The target was a response regulatory domain-containing protein from Cytophagales, possibly a single domain of it.

Target sequence: MSAKYQHILVVDDDKTFIYLNYKLLSKITGCKKILLKMSGVTALQYLEECDQAQDFPDLISMDWNMPLGNGNDFLEEYSKKFYQKYPGTKVVIISGVTSEIQSEHIKKYEFVIGFLPKPVNEQTLASVIL

Starting nanobody, numbered sequentially rather than by an antibody scheme: QVQLVESGGGLVQAGGSLRLSCAASGRTAKISNIGWFRQAQGKEREFVATINLKRGRTYYTNSVKGRFTISRDDATNTVYLQMNSLKPEDTAIYYCAAFTDNDFSSLNGGELPPYWGQGTQVTVSS

All structures and effects on binding described here were computed predictions, not measurements.

## Candidate 1: F99→L + F104→Y

Both substitutions lay in the binder's CDR3. F99 had packed against target K15, T16 and Y19, and F104 against target K15, I18, Y19 and L36. Predicted binding went down.

L99 no longer reached Y19, Y104 only grazed L36, and binder D101 lost its backbone hydrogen bond to K15. The loss of both aromatic contacts with Y19 was a plausible cause, although the two effects could not be separated. The starting design remained the parent.

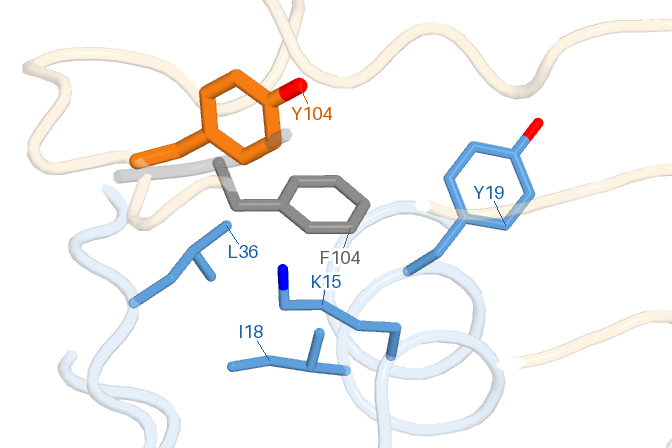
F104→Y beside target K15, I18, Y19 and L36, with the old side chain gray, the new one orange and target residues blue. These views use one predicted model apiece and draw its polar contacts as dashes; the text goes by what most predictions agree on, which may be fewer bonds.

## Candidate 2: R55→K + D101→N

R55 in CDR2 had rested against target P67, while D101 in CDR3 made a backbone hydrogen bond to target K15. The pair seemed not to matter for predicted binding.

K55 formed a salt bridge with target D13, N101 kept the backbone bond, and binder Y59 gained contact with target K118. Backbone bonds often survive a change of side chain, but why the added contacts brought no benefit was unclear. Neither substitution was kept.

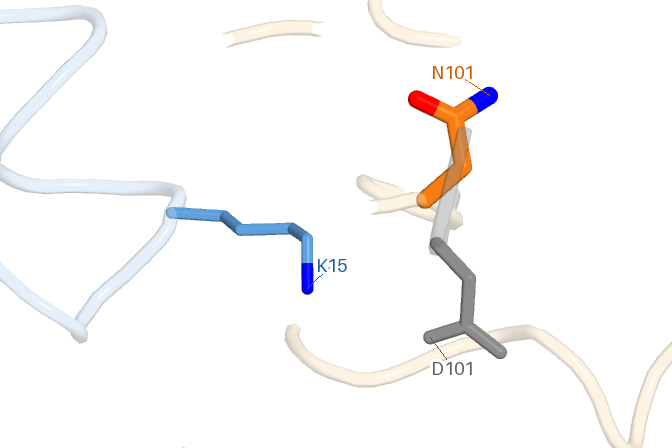
D101→N beside target K15.

## Candidate 3: F99→M + F104→S

The same two CDR3 phenylalanines were replaced, F99 over target K15, T16 and Y19, and F104 over target K15, I18, Y19 and L36. In the model, the change seemed to make little difference.

M99 retained all of its predecessor's partners, suggesting that a long, flexible, nonpolar chain could stand in for the ring. S104 made no lasting contact, and binder D101 lost its bond to K15. Despite its broad packing, F104 therefore appeared dispensable. The parent was retained.

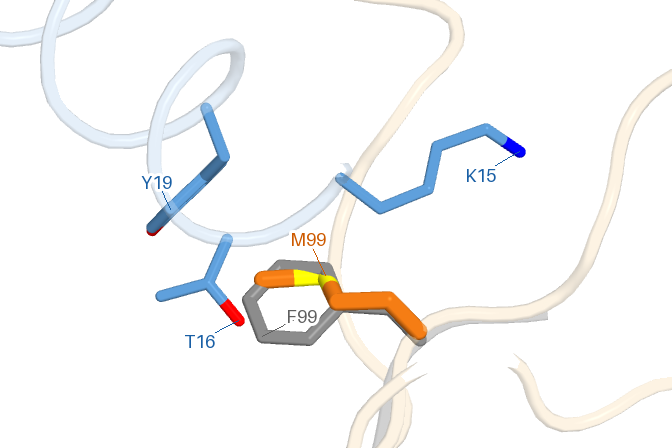
F99→M beside target K15, T16 and Y19.

## Candidate 4: S32→L + F99→Y

S32 in CDR1 had only brushed target K15, whereas F99 sat against target K15, T16 and Y19. Computed binding fell sharply.

The complex could not be modelled reliably, so no new contacts could be assigned. Tyrosine adds a hydroxyl that may have been hard to accommodate at position 99, but the larger leucine at 32 could also have interfered. Both were discarded.

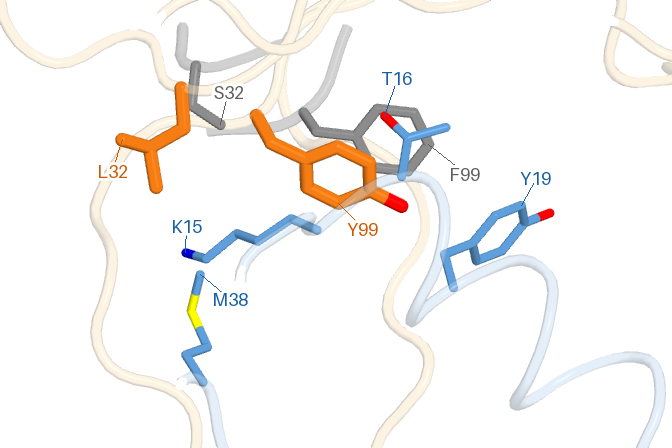
F99→Y + S32→L with target K15, T16, Y19 and M38.

## Candidate 5: F99→Y + N102→T

The replacement of F99, which packed on target K15, T16 and Y19, was now paired with one at CDR3 N102, a marginal neighbor of K15. This combination seemed to hurt predicted binding.

Again no dependable binding arrangement emerged, and the parent stood. Y99 was common to both unsettled models, which made it the likelier cause, although it was never tested alone.

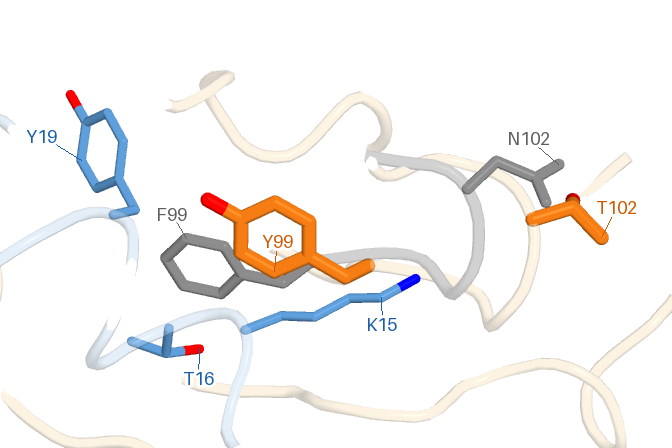
F99→Y + N102→T with target K15, T16 and Y19.

## Candidate 6: N33→E + F99→V

N33 in CDR1 had hydrogen-bonded to target D14 and T16, adjoining the patch of K15, T16 and Y19 covered by binder F99. The change seemed to hurt badly in the prediction.

The binder's position on the target became uncertain. Glutamate would bring a negative charge near D14, and the short, branched valine might leave the space under the former ring unfilled. Either could have accounted for the result, and neither was adopted.

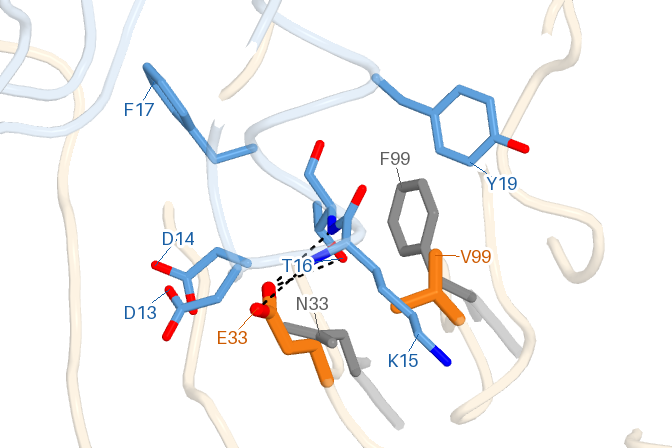
N33→E + F99→V with target D13, D14, K15, T16, F17 and Y19.

## Candidate 7: F104→D + G110→I

Within CDR3, F104 had lain against target K15, I18, Y19 and L36, while G110 had no persistent partner. Predicted binding went up.

D104 packed against target M38 and hydrogen-bonded to its backbone, and binder Y59 gained contact with target K118. I110 made no stable contact in this model. The different partner at 104 suggested that the loop had rearranged, perhaps helped by replacing a flexible glycine, but neither substitution could be credited alone. This candidate became the parent.

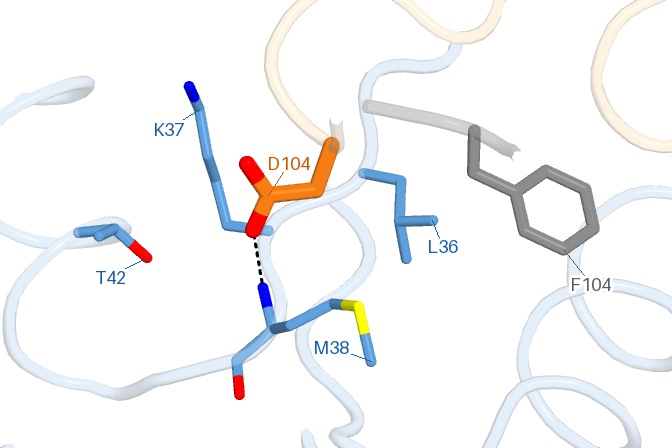
F104→D with target L36, K37, M38 and T42, the old binder being superimposed on the new pose.

## Candidate 8: N108→G + P113→E

CDR3 residue N108 had made only glancing contact with target I34 and L35, and P113 had no consistent contact. The pair seemed to help predicted binding.

E113 formed a salt bridge with target K23, and neighboring binder L112 now packed on target L36. G108 had no regular partner. The charge pair offered a likely explanation, though introducing glycine and removing proline may also have let the loop settle more comfortably. Both substitutions were carried into the new parent.

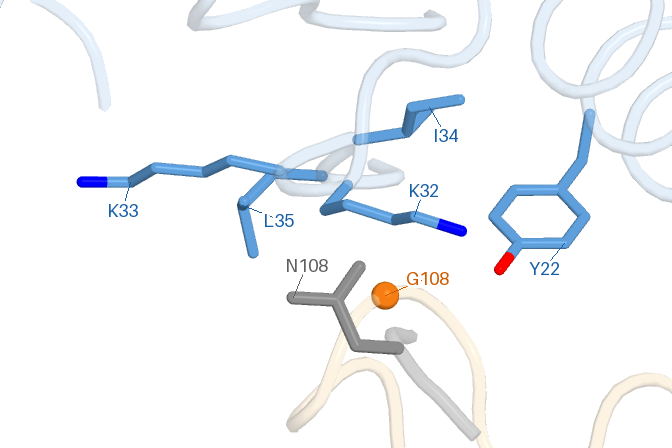
N108→G with target Y22, K32, K33, I34 and L35.

## Candidate 9: S32→Q + P114→V

S32 in CDR1 had scarcely reached target K15, and P114 in CDR3 had packed on target Y19. The change seemed to do considerable harm to modelled binding.

Q32 packed on K15 and hydrogen-bonded to its backbone, while V114 still met Y19. Elsewhere, however, binder N52 lost its hydrogen bond to target D14, and binder L112 lost target Y22 and L36. A local gain had apparently been outweighed by displacement of other residues, possibly because proline had held CDR3 in shape. The parent was unchanged.

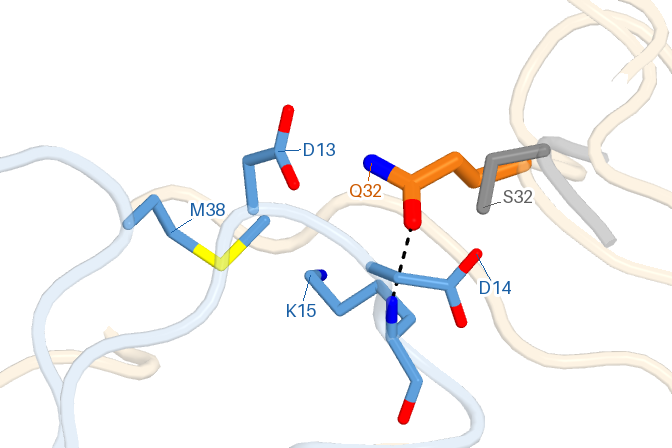
S32→Q with target D13, D14, K15 and M38.

## Candidate 10: G108→S + I110→V

Neither of these CDR3 residues had held a steady contact with the target in the parent. Predicted binding stayed put.

S108 lightly touched target L36, V110 remained without a partner, and binder L107 gained packing on target L36 and M38. This stretch seemed to tolerate modest changes in size, though the extra packing gave no evident advantage. G108 and I110 were retained.

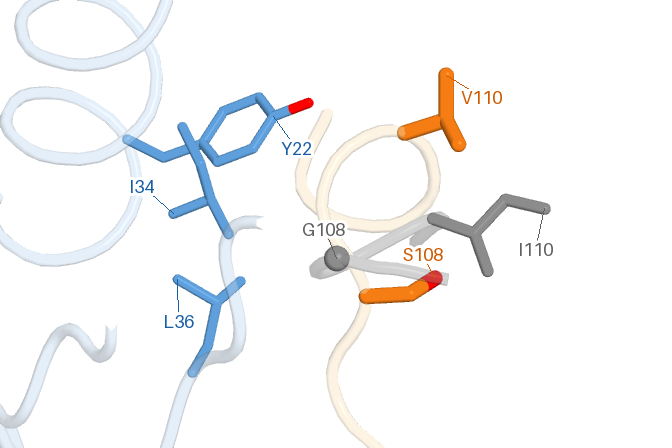
G108→S + I110→V with target Y22, I34 and L36.

## Candidate 11: N33→S + N102→S

N33 in CDR1 had hydrogen-bonded to target D14 and T16. In the current parent, CDR3 N102 bonded to target K15, including through the backbone. These substitutions seemed to have little bearing on computed binding.

S33 kept only the bond to T16, and S102 merely skimmed K15 and target M38. The lost bonds may have contributed little, as is common when water can take their place, or the two changes may have offset each other. The parent stood.

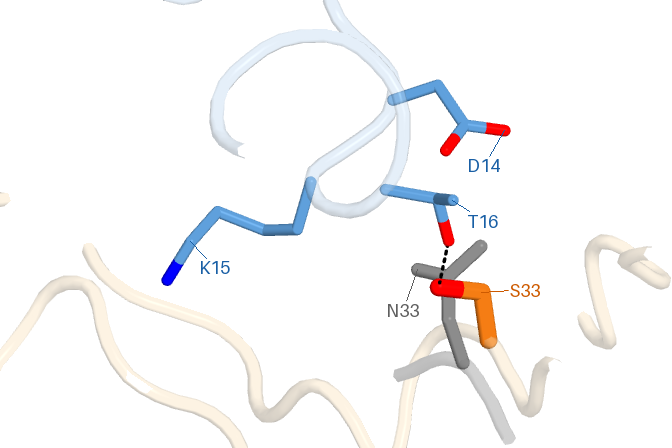
N33→S with target D14, K15 and T16.

## Candidate 12: G109→Y + E113→F

In CDR3, G109 had lacked any stable contact, while E113 made the salt bridge to target K23. The change seemed to hurt, according to the model.

Neither aromatic ring found a lasting partner. Giving up a charge pair without gaining packing was the simplest explanation, although tyrosine might also have restricted the loop at 109. The candidate was set aside.

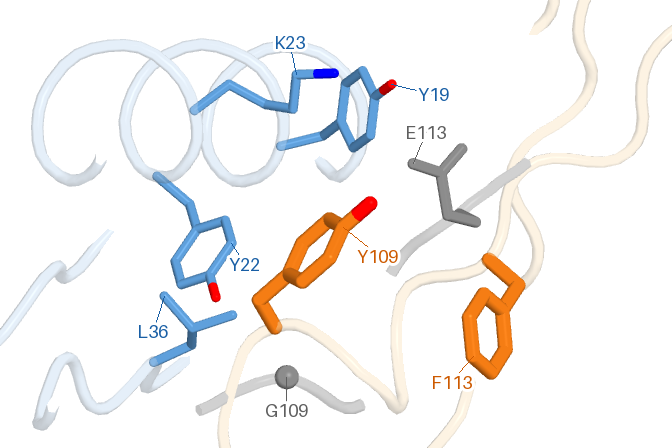
E113→F + G109→Y with target Y19, Y22, K23 and L36.

## Candidate 13: Y59→V + E113→Y

Y59 in CDR2 had packed against target F17 and K118, and E113 in CDR3 had paired with target K23. Predicted binding dropped steeply.

No trustworthy model of the complex resulted. Valine lacks the reach and flat surface of tyrosine, and tyrosine lacks the charge of glutamate, so two separate supports were probably weakened together. Neither substitution was kept.

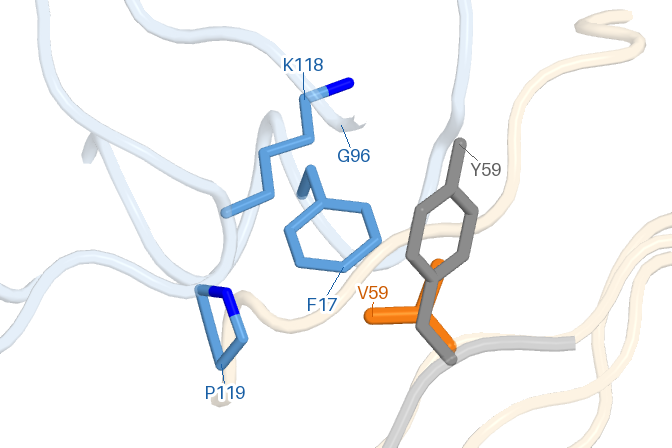
Y59→V with target F17, G96, K118 and P119, the variant being superimposed on the earlier design's pose.

## Candidate 14: N33→S + I34→M

Both positions lay in CDR1, where N33 had bonded to target D14 and T16 and I34 had no sustained target contact. The pair seemed to help binding in the prediction.

S33 bonded to T16 alone, M34 had no steady partner, and binder framework residue F47 lost its packing on T16. These contacts did not explain the gain. Since N33→S had brought no benefit alongside N102→S, methionine may have acted indirectly by adjusting the nanobody's internal packing, but this was not isolated. The candidate became the parent.

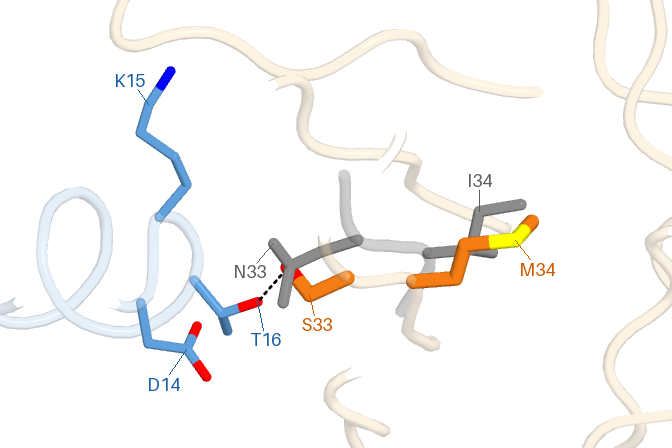
N33→S + I34→M with target D14, K15 and T16.

## Candidate 15: D101→E + D104→V

In the new parent's CDR3, D101 only grazed target K15 and M38, and D104 no longer held a steady contact. The change seemed to do essentially nothing to predicted binding.

E101 had no consistent partner, and V104 just reached K15. Both positions appeared peripheral by this stage, which would explain why even the removal of a charge was tolerated. The aspartates were retained.

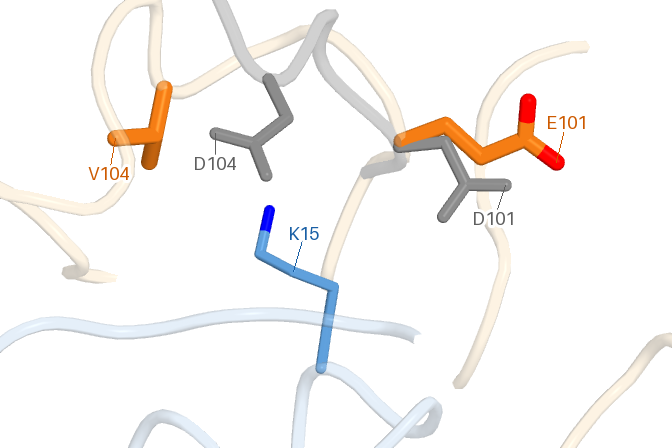
D104→V + D101→E with target K15, the old binder being superimposed on the new pose.

## Candidate 16: S106→N + I110→L

CDR3 residue S106 had brushed target K37, while I110 now packed against target K15, L36 and M38. Modelled binding stayed about where it was.

Neither N106 nor L110 maintained a contact. The isoleucine's packing thus seemed replaceable, in keeping with its absence from earlier models. The parent was kept.

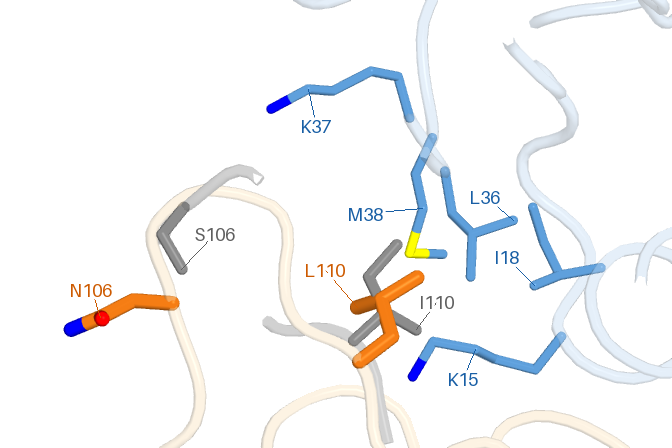
I110→L + S106→N with target K15, I18, L36, K37 and M38.

## Candidate 17: S33→G + R55→K

S33 in CDR1 had hydrogen-bonded to target T16, and R55 in CDR2 by now formed a salt bridge with target D13. The combination seemed to hurt predicted binding severely.

K55 preserved the bridge and binder L112 gained packing on target Y19, but G33 made only slight contact with T16. Because R55→K had been tolerated in candidate 2, albeit in a different parent, glycine was the stronger suspect. It removed the bonding hydroxyl and may have loosened CDR1. Both substitutions were dropped.

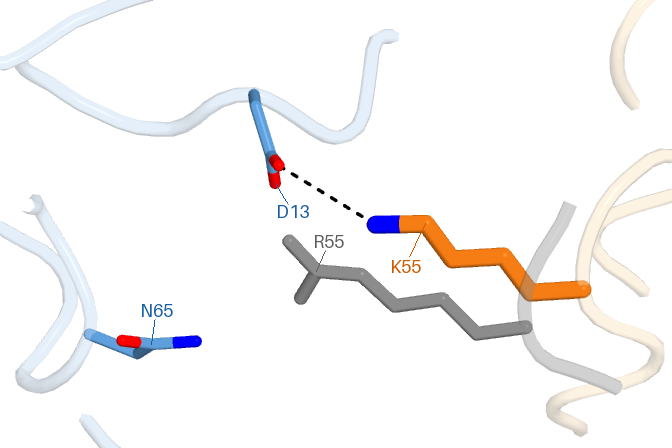
R55→K with target D13 and N65.

## Candidate 18: Y59→E + S106→R

Y59 in CDR2 had spanned target F17, G96 and K118, while S106 in CDR3 lay at the fringe of target K37. The change seemed to hurt computed binding.

E59 retained only F17 and formed no salt bridge with K118. R106 found no stable partner, though binder R55 gained packing on target P67. Losing the ring's broad surface probably mattered, and arginine near K37 may have added repulsion. The parent again stood.

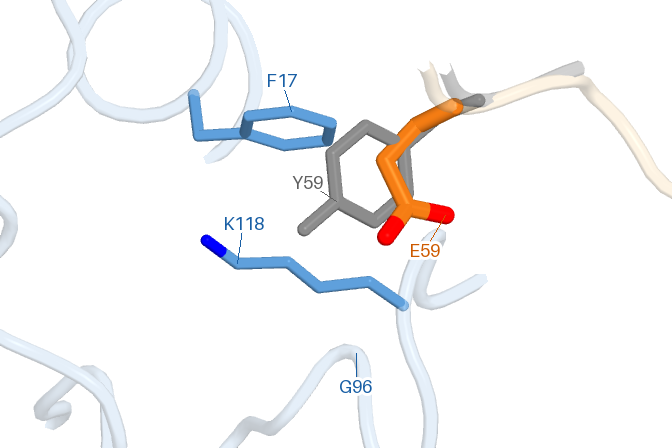
Y59→E with target F17, G96 and K118.

## The resulting design

Candidate 14 was the best overall, with a confidently modelled interface and predicted binding far better than at the start. It carried N33→S + I34→M + F104→D + N108→G + G110→I + P113→E.

Final sequence: QVQLVESGGGLVQAGGSLRLSCAASGRTAKISSMGWFRQAQGKEREFVATINLKRGRTYYTNSVKGRFTISRDDATNTVYLQMNSLKPEDTAIYYCAAFTDNDDSSLGGIELEPYWGQGTQVTVSS

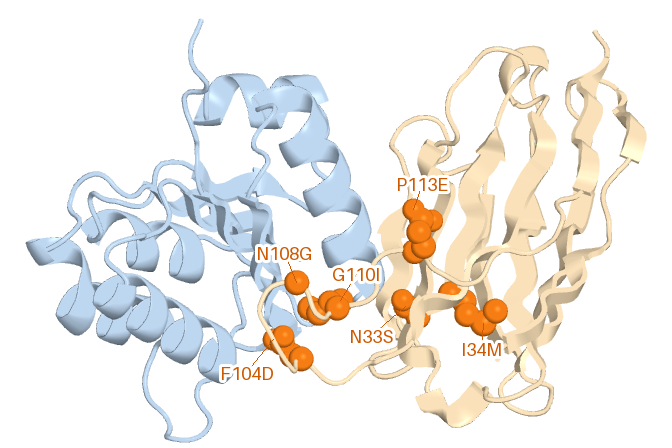
The whole final complex, with the target pale blue, the binder pale orange and side chains that differ from the start shown as orange spheres.

The predictions favored nonpolar cover over the target helix running from K15 to K23. Binder F99 packed on K15, T16 and Y19, framework F37 on Y19 and L20, framework F47 on L20 and P119, and P114 on Y19. Position 99 appeared to need phenylalanine or a long nonpolar substitute such as methionine. On either flank, the models favored the aromatic Y59 against target F17, G96 and K118, and the aliphatic L112 against target Y22 and L36.

Polar contacts completed the predicted interface. Binder S33 and T50 hydrogen-bonded to target T16, N52 bonded to D14, and T100 and E111 made backbone bonds to K15. Position 33 seemed to need a small, neutral, hydrogen-bonding side chain. An acid at 113 complemented target K23, and a base at 55 complemented target D13. Binder positions 101, 104 and 110 were comparatively permissive, and M34 was favored without evident target contact.

With the caution that all were tested in pairs, the predictions argued against tyrosine, leucine or valine at 99, glycine or glutamate at 33, larger residues at 32, aromatics at 113, and the loss of Y59 or P114.